The target is isoform 2 of acireductone dioxygenase.

Target sequence: MSVKSSKLMFLCHGSSRSLHSGSLTSCNTGVCCSLDADKYENDPELEKIRRERNYSWMDIITICKDKLPNYEEKIKMFYEEHLHLDDEIRYILDGSGYFDVRDKEDQWIRIFMEKGDMVTLPAGIYHRFTVDEKNYTKAMRLFVGEPVWTAYNRPADHFEARGQYVKFLAQTA

Starting minibinder: GVEATVTVFKDPDGKYWLTFRIIETDGGETVREFDVPLTARSGETLEELEAYAAELAEEVKGMSAEEILAVARRLAQ

Predicted starting complex, target first:
Amino acid sequence: MSVKSSKLMFLCHGSSRSLHSGSLTSCNTGVCCSLDADKYENDPELEKIRRERNYSWMDIITICKDKLPNYEEKIKMFYEEHLHLDDEIRYILDGSGYFDVRDKEDQWIRIFMEKGDMVTLPAGIYHRFTVDEKNYTKAMRLFVGEPVWTAYNRPADHFEARGQYVKFLAQTA
Amino acid sequence: GVEATVTVFKDPDGKYWLTFRIIETDGGETVREFDVPLTARSGETLEELEAYAAELAEEVKGMSAEEILAVARRLAQ
């Protein structure tokens, strides 16, 4: 997938609402869409995304040493290459961090995420997360229904979600 | 502690939903929201649904976050 196809790897919310012509480059390099994170508690744009995609669940995680129980263990777990069986949707409310994802040639792409950025990682994509030098990420996590946060460390190629993702990549050549 | 609110909203398709909003404070603020469809009550007015939400808000007072989610989950079946 070229820049014009990056939206299929790291899709933000509904493509019909995304008018980021430059964002094709941003999505390929890390940013799918941008919202005003200062409005997150009462944001019509965010509510529209949630209704269009049926994100009936929301919670907020603050990744920093002082606020995340078992911080050191959890940041190690986040950095292990893994997949989930559901889409991973993250909206950065404050701070920043990196999402590393595998492209169709199985090479790492590093996505820099900062306040206002929202990313969707498809079910079955191998990825990992790490903080930057600020060691601080506050993120909203969205989910269709009650979440299952289970991560499956690579190798995890036997899952149906993985097969569907690989098939999707092959179809978007 | 645990605080909860239960509110009603109407989606763009005209369907009504309950939002269970759960706030925990135990060294930091944790916010969770779970939306439950009100399809089983499709014949009720907004006023009736808001009264129902108020009853649920009273029911969940004093519950733990997990207990509140169990109520929401039961209604979402």

Every structure and outcome here is a computed prediction, not a laboratory measurement.

## Mutant 1: V31N/F34M

Both substitutions sit on the binder's third strand. V31 makes a backbone hydrogen bond with target I60, while F34 rests against target W57, G145 and E146.

Predicted binding is improved, and this mutant becomes the incumbent, the best design so far and the base for further substitutions. N31 keeps the backbone bond and also leans against I60. M34 touches only W57, and binder R73 settles against target E146. The added packing may explain the gain, though neither substitution can be credited alone.

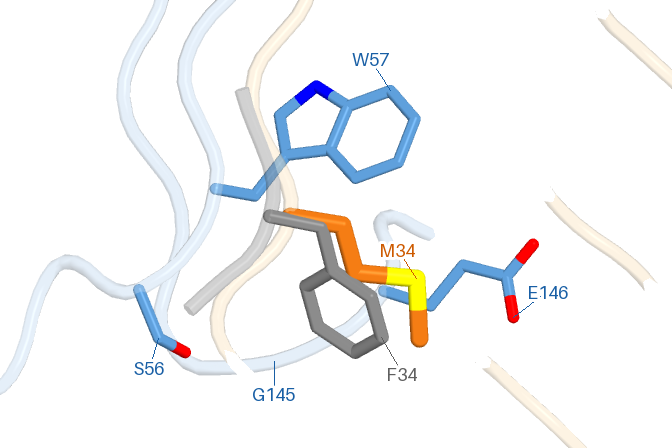
F34M, with the old side chain in gray, the new one in orange, and target S56, W57, G145 and E146 in blue. The close-ups each come from a single predicted structure, whose polar contacts are dashed; some don't hold up in repeat predictions, and the text doesn't count them.

## Mutant 2: E33T

Binder E33, in the third strand, forms a salt bridge with target R50. It also lies against target M58, and their backbones share a hydrogen bond.

Threonine is predicted to be very damaging. It preserves the M58 contacts but offers R50 only a neutral hydrogen bond, and binder M34 loses touch with target W57. Giving up the charge pair is the likely cost.

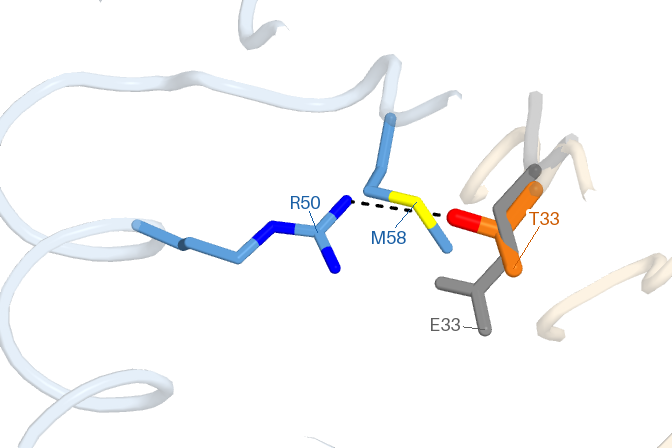
E33T beside target R50 and M58.

## Mutant 3: D35M

Farther along the strand, binder D35 pairs its charge with target R51, touches target S56 and hydrogen-bonds to it backbone to backbone.

This mutant is predicted to bind far more weakly. Methionine retains the S56 contacts and lies against target R50, but the salt bridge is gone. A hydrophobic side chain seems a poor replacement for a carboxylate next to these arginines.

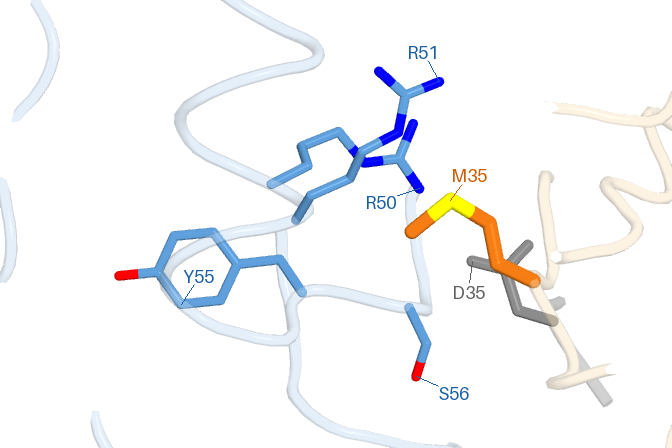
D35M among target R50, R51, Y55 and S56.

## Mutant 4: R32Y/E33K

On the third strand, binder R32 lies across target W57 and D59, and its neighbor E33 holds the salt bridge to target R50.

Predicted binding is sharply reduced. The binder cannot be placed reliably, so its new contacts are unknown. A lysine facing R50 would plausibly turn attraction into repulsion, although the tyrosine may contribute too.

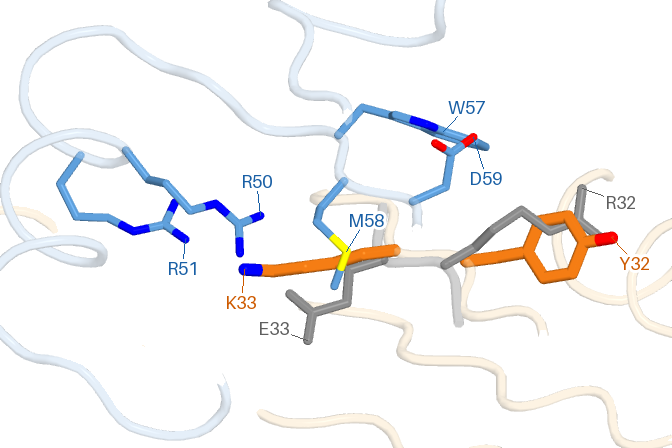
R32Y/E33K laid onto the incumbent's pose, with target R50, R51, W57, M58 and D59.

## Mutant 5: R73K

R73 reaches from the binder's second helix to target E146, resting against it and forming a salt bridge.

The swap is predicted to be very harmful, and it leaves the binding geometry uncertain. Since lysine is also positive, charge alone appears insufficient here. Arginine's longer reach and its broad guanidinium group, which can donate several hydrogen bonds, may be what suits E146.

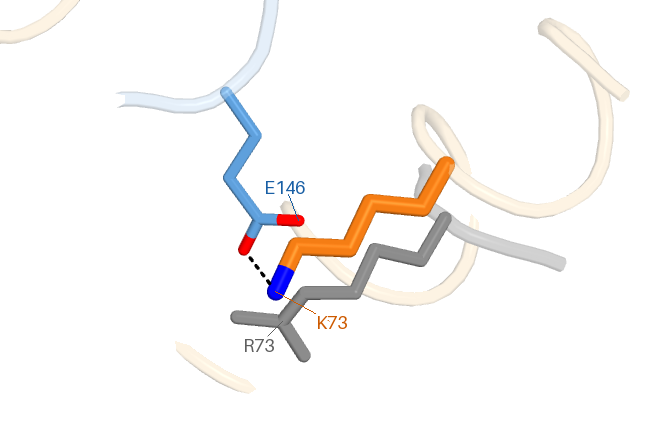
R73K next to target E146.

## Mutant 6: E33D/D35N

Binder E33 and D35 form salt bridges with target R50 and R51, respectively. These substitutions shorten the first acid and turn the second into a neutral amide.

Together they are predicted to be highly damaging, and no trustworthy arrangement of the complex emerges. Less reach at one position and no charge at the other could undermine both bridges at once.

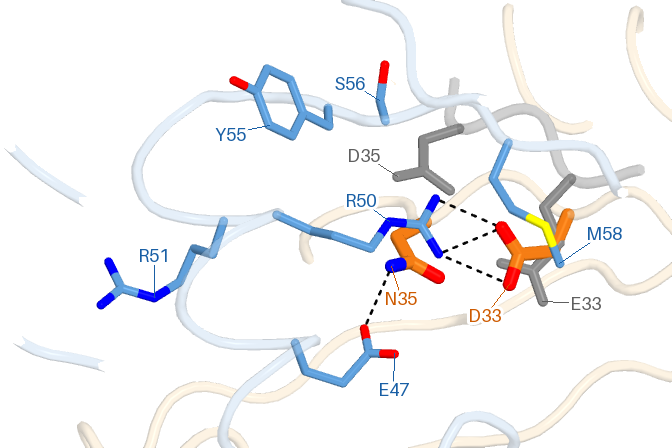
E33D/D35N with target E47, R50, R51, S56 and M58 nearby.

## Mutant 7: E33R/D35N

The same two binder acids, partners of target R50 and R51, now become arginine and asparagine.

Much weaker binding is predicted, with no dependable picture of the contacts. The likely trouble is electrostatic: the strand loses both negative charges and brings a positive one toward the target's arginines.

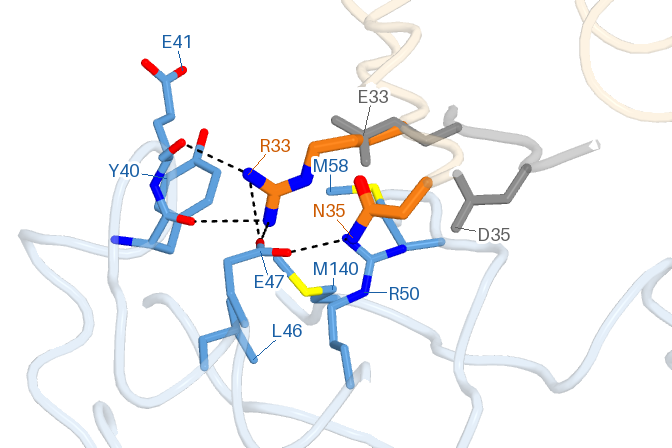
E33R/D35N amid target residues including E41, E47, R50 and M58.

## Mutant 8: R21L/E33D

R21, on the binder's second strand, makes a salt bridge with target E41 in the incumbent. Binder E33 does the same with target R50.

Predicted binding is greatly reduced, and the binder's position is unresolved. Leucine cannot pair with E41, and aspartate may be too short to engage R50 well. Either substitution, or both, could be responsible.

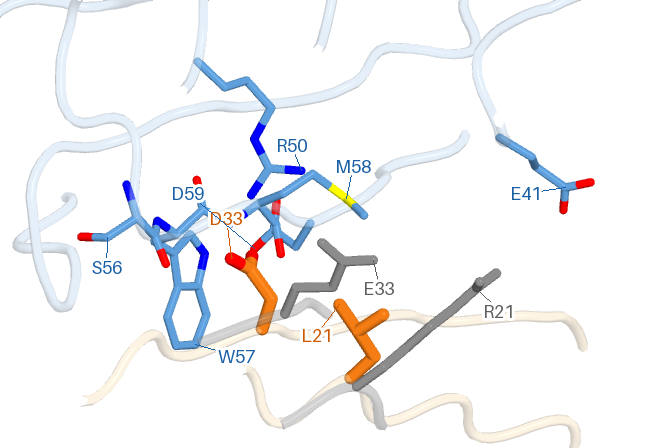
R21L/E33D superimposed on the incumbent's pose, near target E41, R50 and S56 through D59.

## Mutant 9: R32A/D35N

Binder R32 contacts target W57 and D59, while binder D35 meets target S56 and bridges to R51.

The pair is predicted to be harmful, though less drastically than the preceding mutants. A32 still touches W57 but no longer reaches D59. N35 keeps the S56 contacts without the salt bridge, and binder F9 parts from R51. The surviving backbone bond may help hold the strand in place as side-chain contacts fall away.

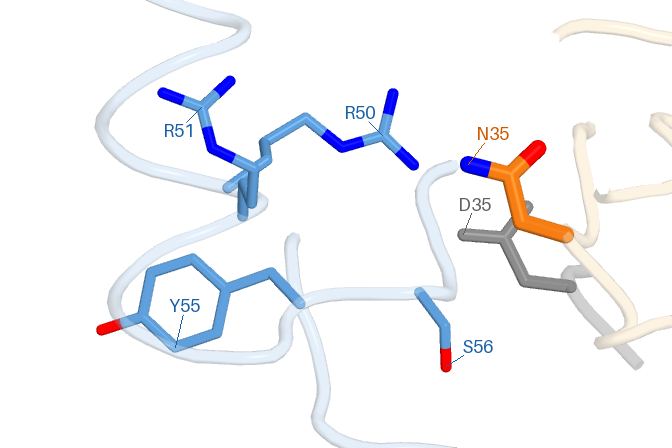
D35N alongside target R50, R51, Y55 and S56.

## Mutant 10: E33M/M34L

These substitutions affect neighbors on the binder's third strand: E33, which engages target R50 and M58, and M34, which sits against target W57.

The mutant is predicted to bind much more weakly, and its placement is too uncertain to read contacts from. Losing the acid at position 33 is a plausible cause, given E33T, but leucine's effect cannot be separated out.

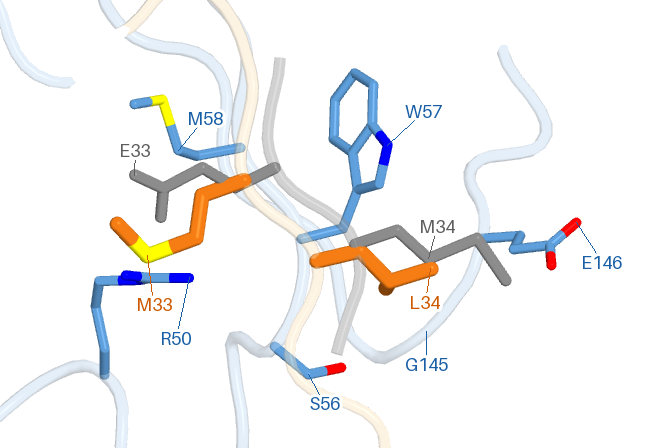
E33M/M34L with target R50, W57, M58 and E146 among the surrounding residues.

## Mutant 11: T19R

T19 sits on the binder's second strand and has no consistent contact with the target.

Arginine here is predicted to be highly advantageous, and T19R joins the incumbent. The long side chain forms a salt bridge with target E47. Elsewhere, binder D11 now touches target R51, and binder M34 reaches target E146. R19 also comes near the positive charges of target R50 and R51, but the new attraction apparently outweighs that repulsion.

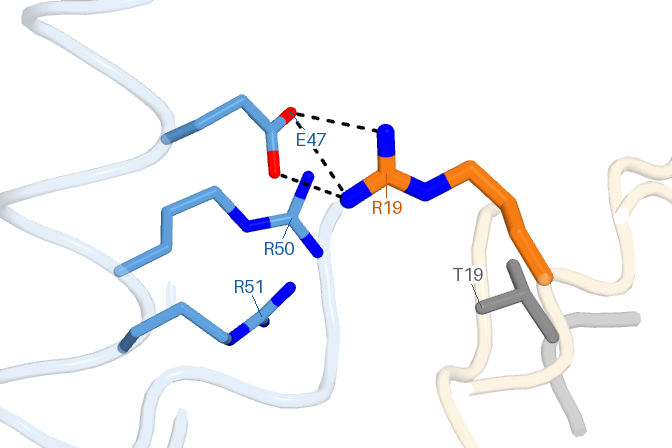
T19R near target E47, R50 and R51.

## Mutant 12: E33N/L69F

Binder E33 still pairs with target R50 in the new incumbent. L69, on the binder's second helix, leans on target W57.

Predicted binding is strongly reduced. N33 keeps the contacts with target M58 but only hydrogen-bonds to R50, and F69 stays on W57. Binder F9 gains contact with target E47, and binder D35 moves against target R51 as binder P12 leaves it. The resemblance to E33T points to the missing charge, without clearing the bulkier phenylalanine.

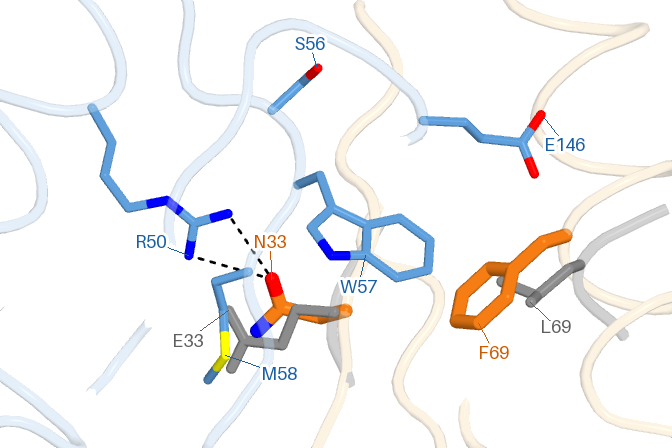
E33N/L69F with target R50, S56, W57, M58 and E146.

## Mutant 13: D35Y

In this incumbent, binder D35 bridges to both target R50 and R51, holds target S56, and sits near the like charge of target E47.

The substitution is predicted to be severely damaging. Tyrosine keeps the S56 contacts and hydrogen-bonds to E47, but both salt bridges vanish and binder F9 comes off R51. Binder R19 is no longer close to the target's arginines, yet relieving like-charge crowding does not seem to repay the loss of the acid.

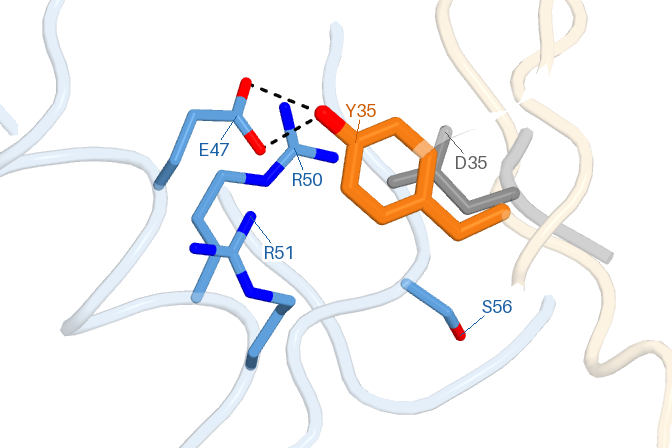
D35Y among target E47, R50, R51 and S56.

## Mutant 14: D11R/N31R

D11, on the binder's first strand, touches target R51. N31, on the third, lies against target I60 and shares a backbone hydrogen bond with it.

This mutant is predicted to bind more tightly and takes over as the incumbent. R11 hydrogen-bonds to the backbone of R51 and touches target N54. R31 gives up its backbone bond but stays against I60 and forms a salt bridge with target E41. Binder K10 adds a backbone hydrogen bond to R51, and binder P12 meets target E52.

In exchange, the bridges from binder R21 to E41 and from binder D35 to R51 are lost. The broader contact presumably more than compensates, though each arginine's share is unknown.

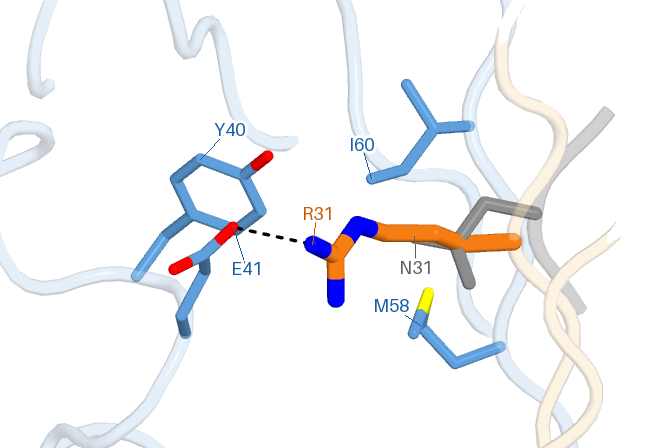
N31R beside target Y40, E41, M58 and I60.

## Mutant 15: F9R/D35A

F9, on the binder's first strand, rests against target R51. Binder D35 now bridges to target R50 while holding target S56.

Predicted binding is heavily reduced. R9 finds no lasting partner, and A35 retains only the S56 contacts. Binder K10, R11 and P12 also lose their respective contacts with target R51, N54 and E52. Removing an acid and adding a positive charge beside the target's arginines may loosen this whole edge.

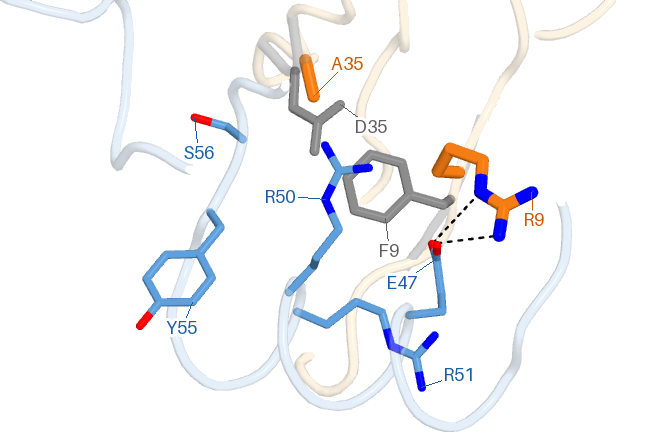
F9R/D35A with target E47, R50, R51, Y55 and S56.

## Mutant 16: E33L/R73G

Binder E33 and R73 make salt bridges with target R50 and E146, one from the third strand and one from the second helix.

The combination is predicted to be very harmful, and no clear binding mode is found. Neither replacement can form a salt bridge, and glycine may also destabilize the helix. This agrees with the single substitutions at both positions.

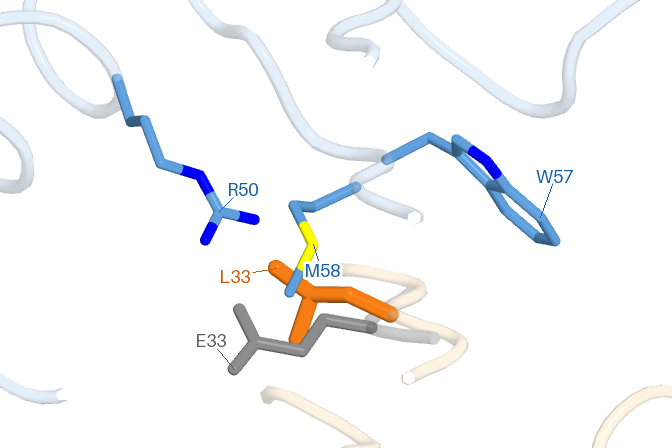
E33L overlaid on the incumbent's pose, with target R50, W57 and M58.

## Mutant 17: R19K/D35N

Binder R19 pairs with target E47, and binder D35 with target R50.

The prediction is for far weaker binding. K19 stays near the positive R50 but no longer bridges to E47, while N35 keeps only its contacts with target S56. Binder F9 and K10 let go of target R51, and binder R11 leaves target N54. Lysine seems to retain the repulsion without the reward, although its effect is entangled with the loss of the acid.

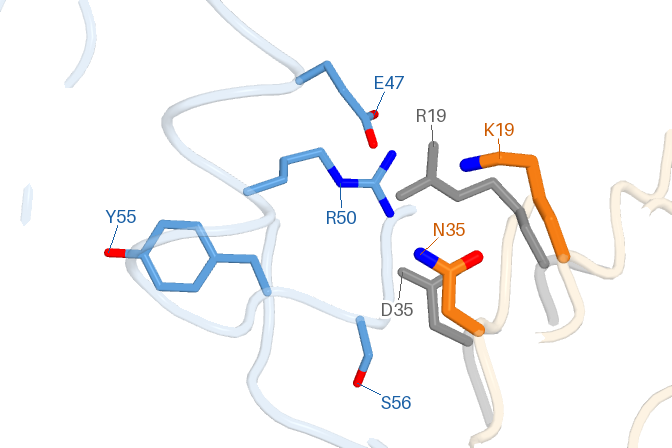
R19K/D35N near target E47, R50, Y55 and S56.

## The best design and what the target wants

The best design overall is mutant 14, which differs from the start by D11R/T19R/V31R/F34M and is predicted to bind much more tightly.

Final sequence: GVEATVTVFKRPDGKYWLRFRIIETDGGETRREMDVPLTARSGETLEELEAYAAELAEEVKGMSAEEILAVARRLAQ

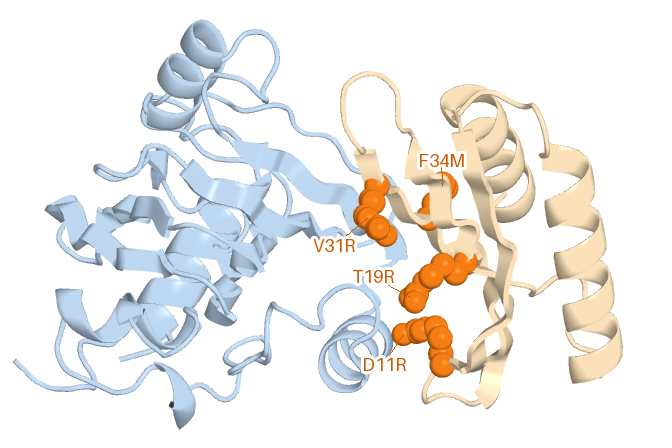
The final complex, with the target in pale blue, the binder in pale orange, and side chains that differ from the start as orange spheres.

The predictions favor a binder strand that pairs its backbone with target S56 and M58 while presenting acids to the R50/R51 patch. That means glutamate at binder position 33 and aspartate at 35. Every mutant that changes either is predicted to bind more weakly, even when the backbone bonds survive.

Around this core, the models favor arginines that reach the target's acids: binder R19 to E47, R73 to E146 and R31 to E41. Single substitutions support the first two, while R31 is supported only jointly with binder R11. Binder R32, M34 and L69 cover target W57, and binder F9 and P12 lie against target R51, although the best side chains for these packing roles are less certain.

The predictions argue against neutral or positive residues at binder position 33, against trading the charge at 35 for bulk, and against assuming that lysine can stand in for arginine. On this surface, a side chain appears to need both the complementary charge and the shape to deliver it.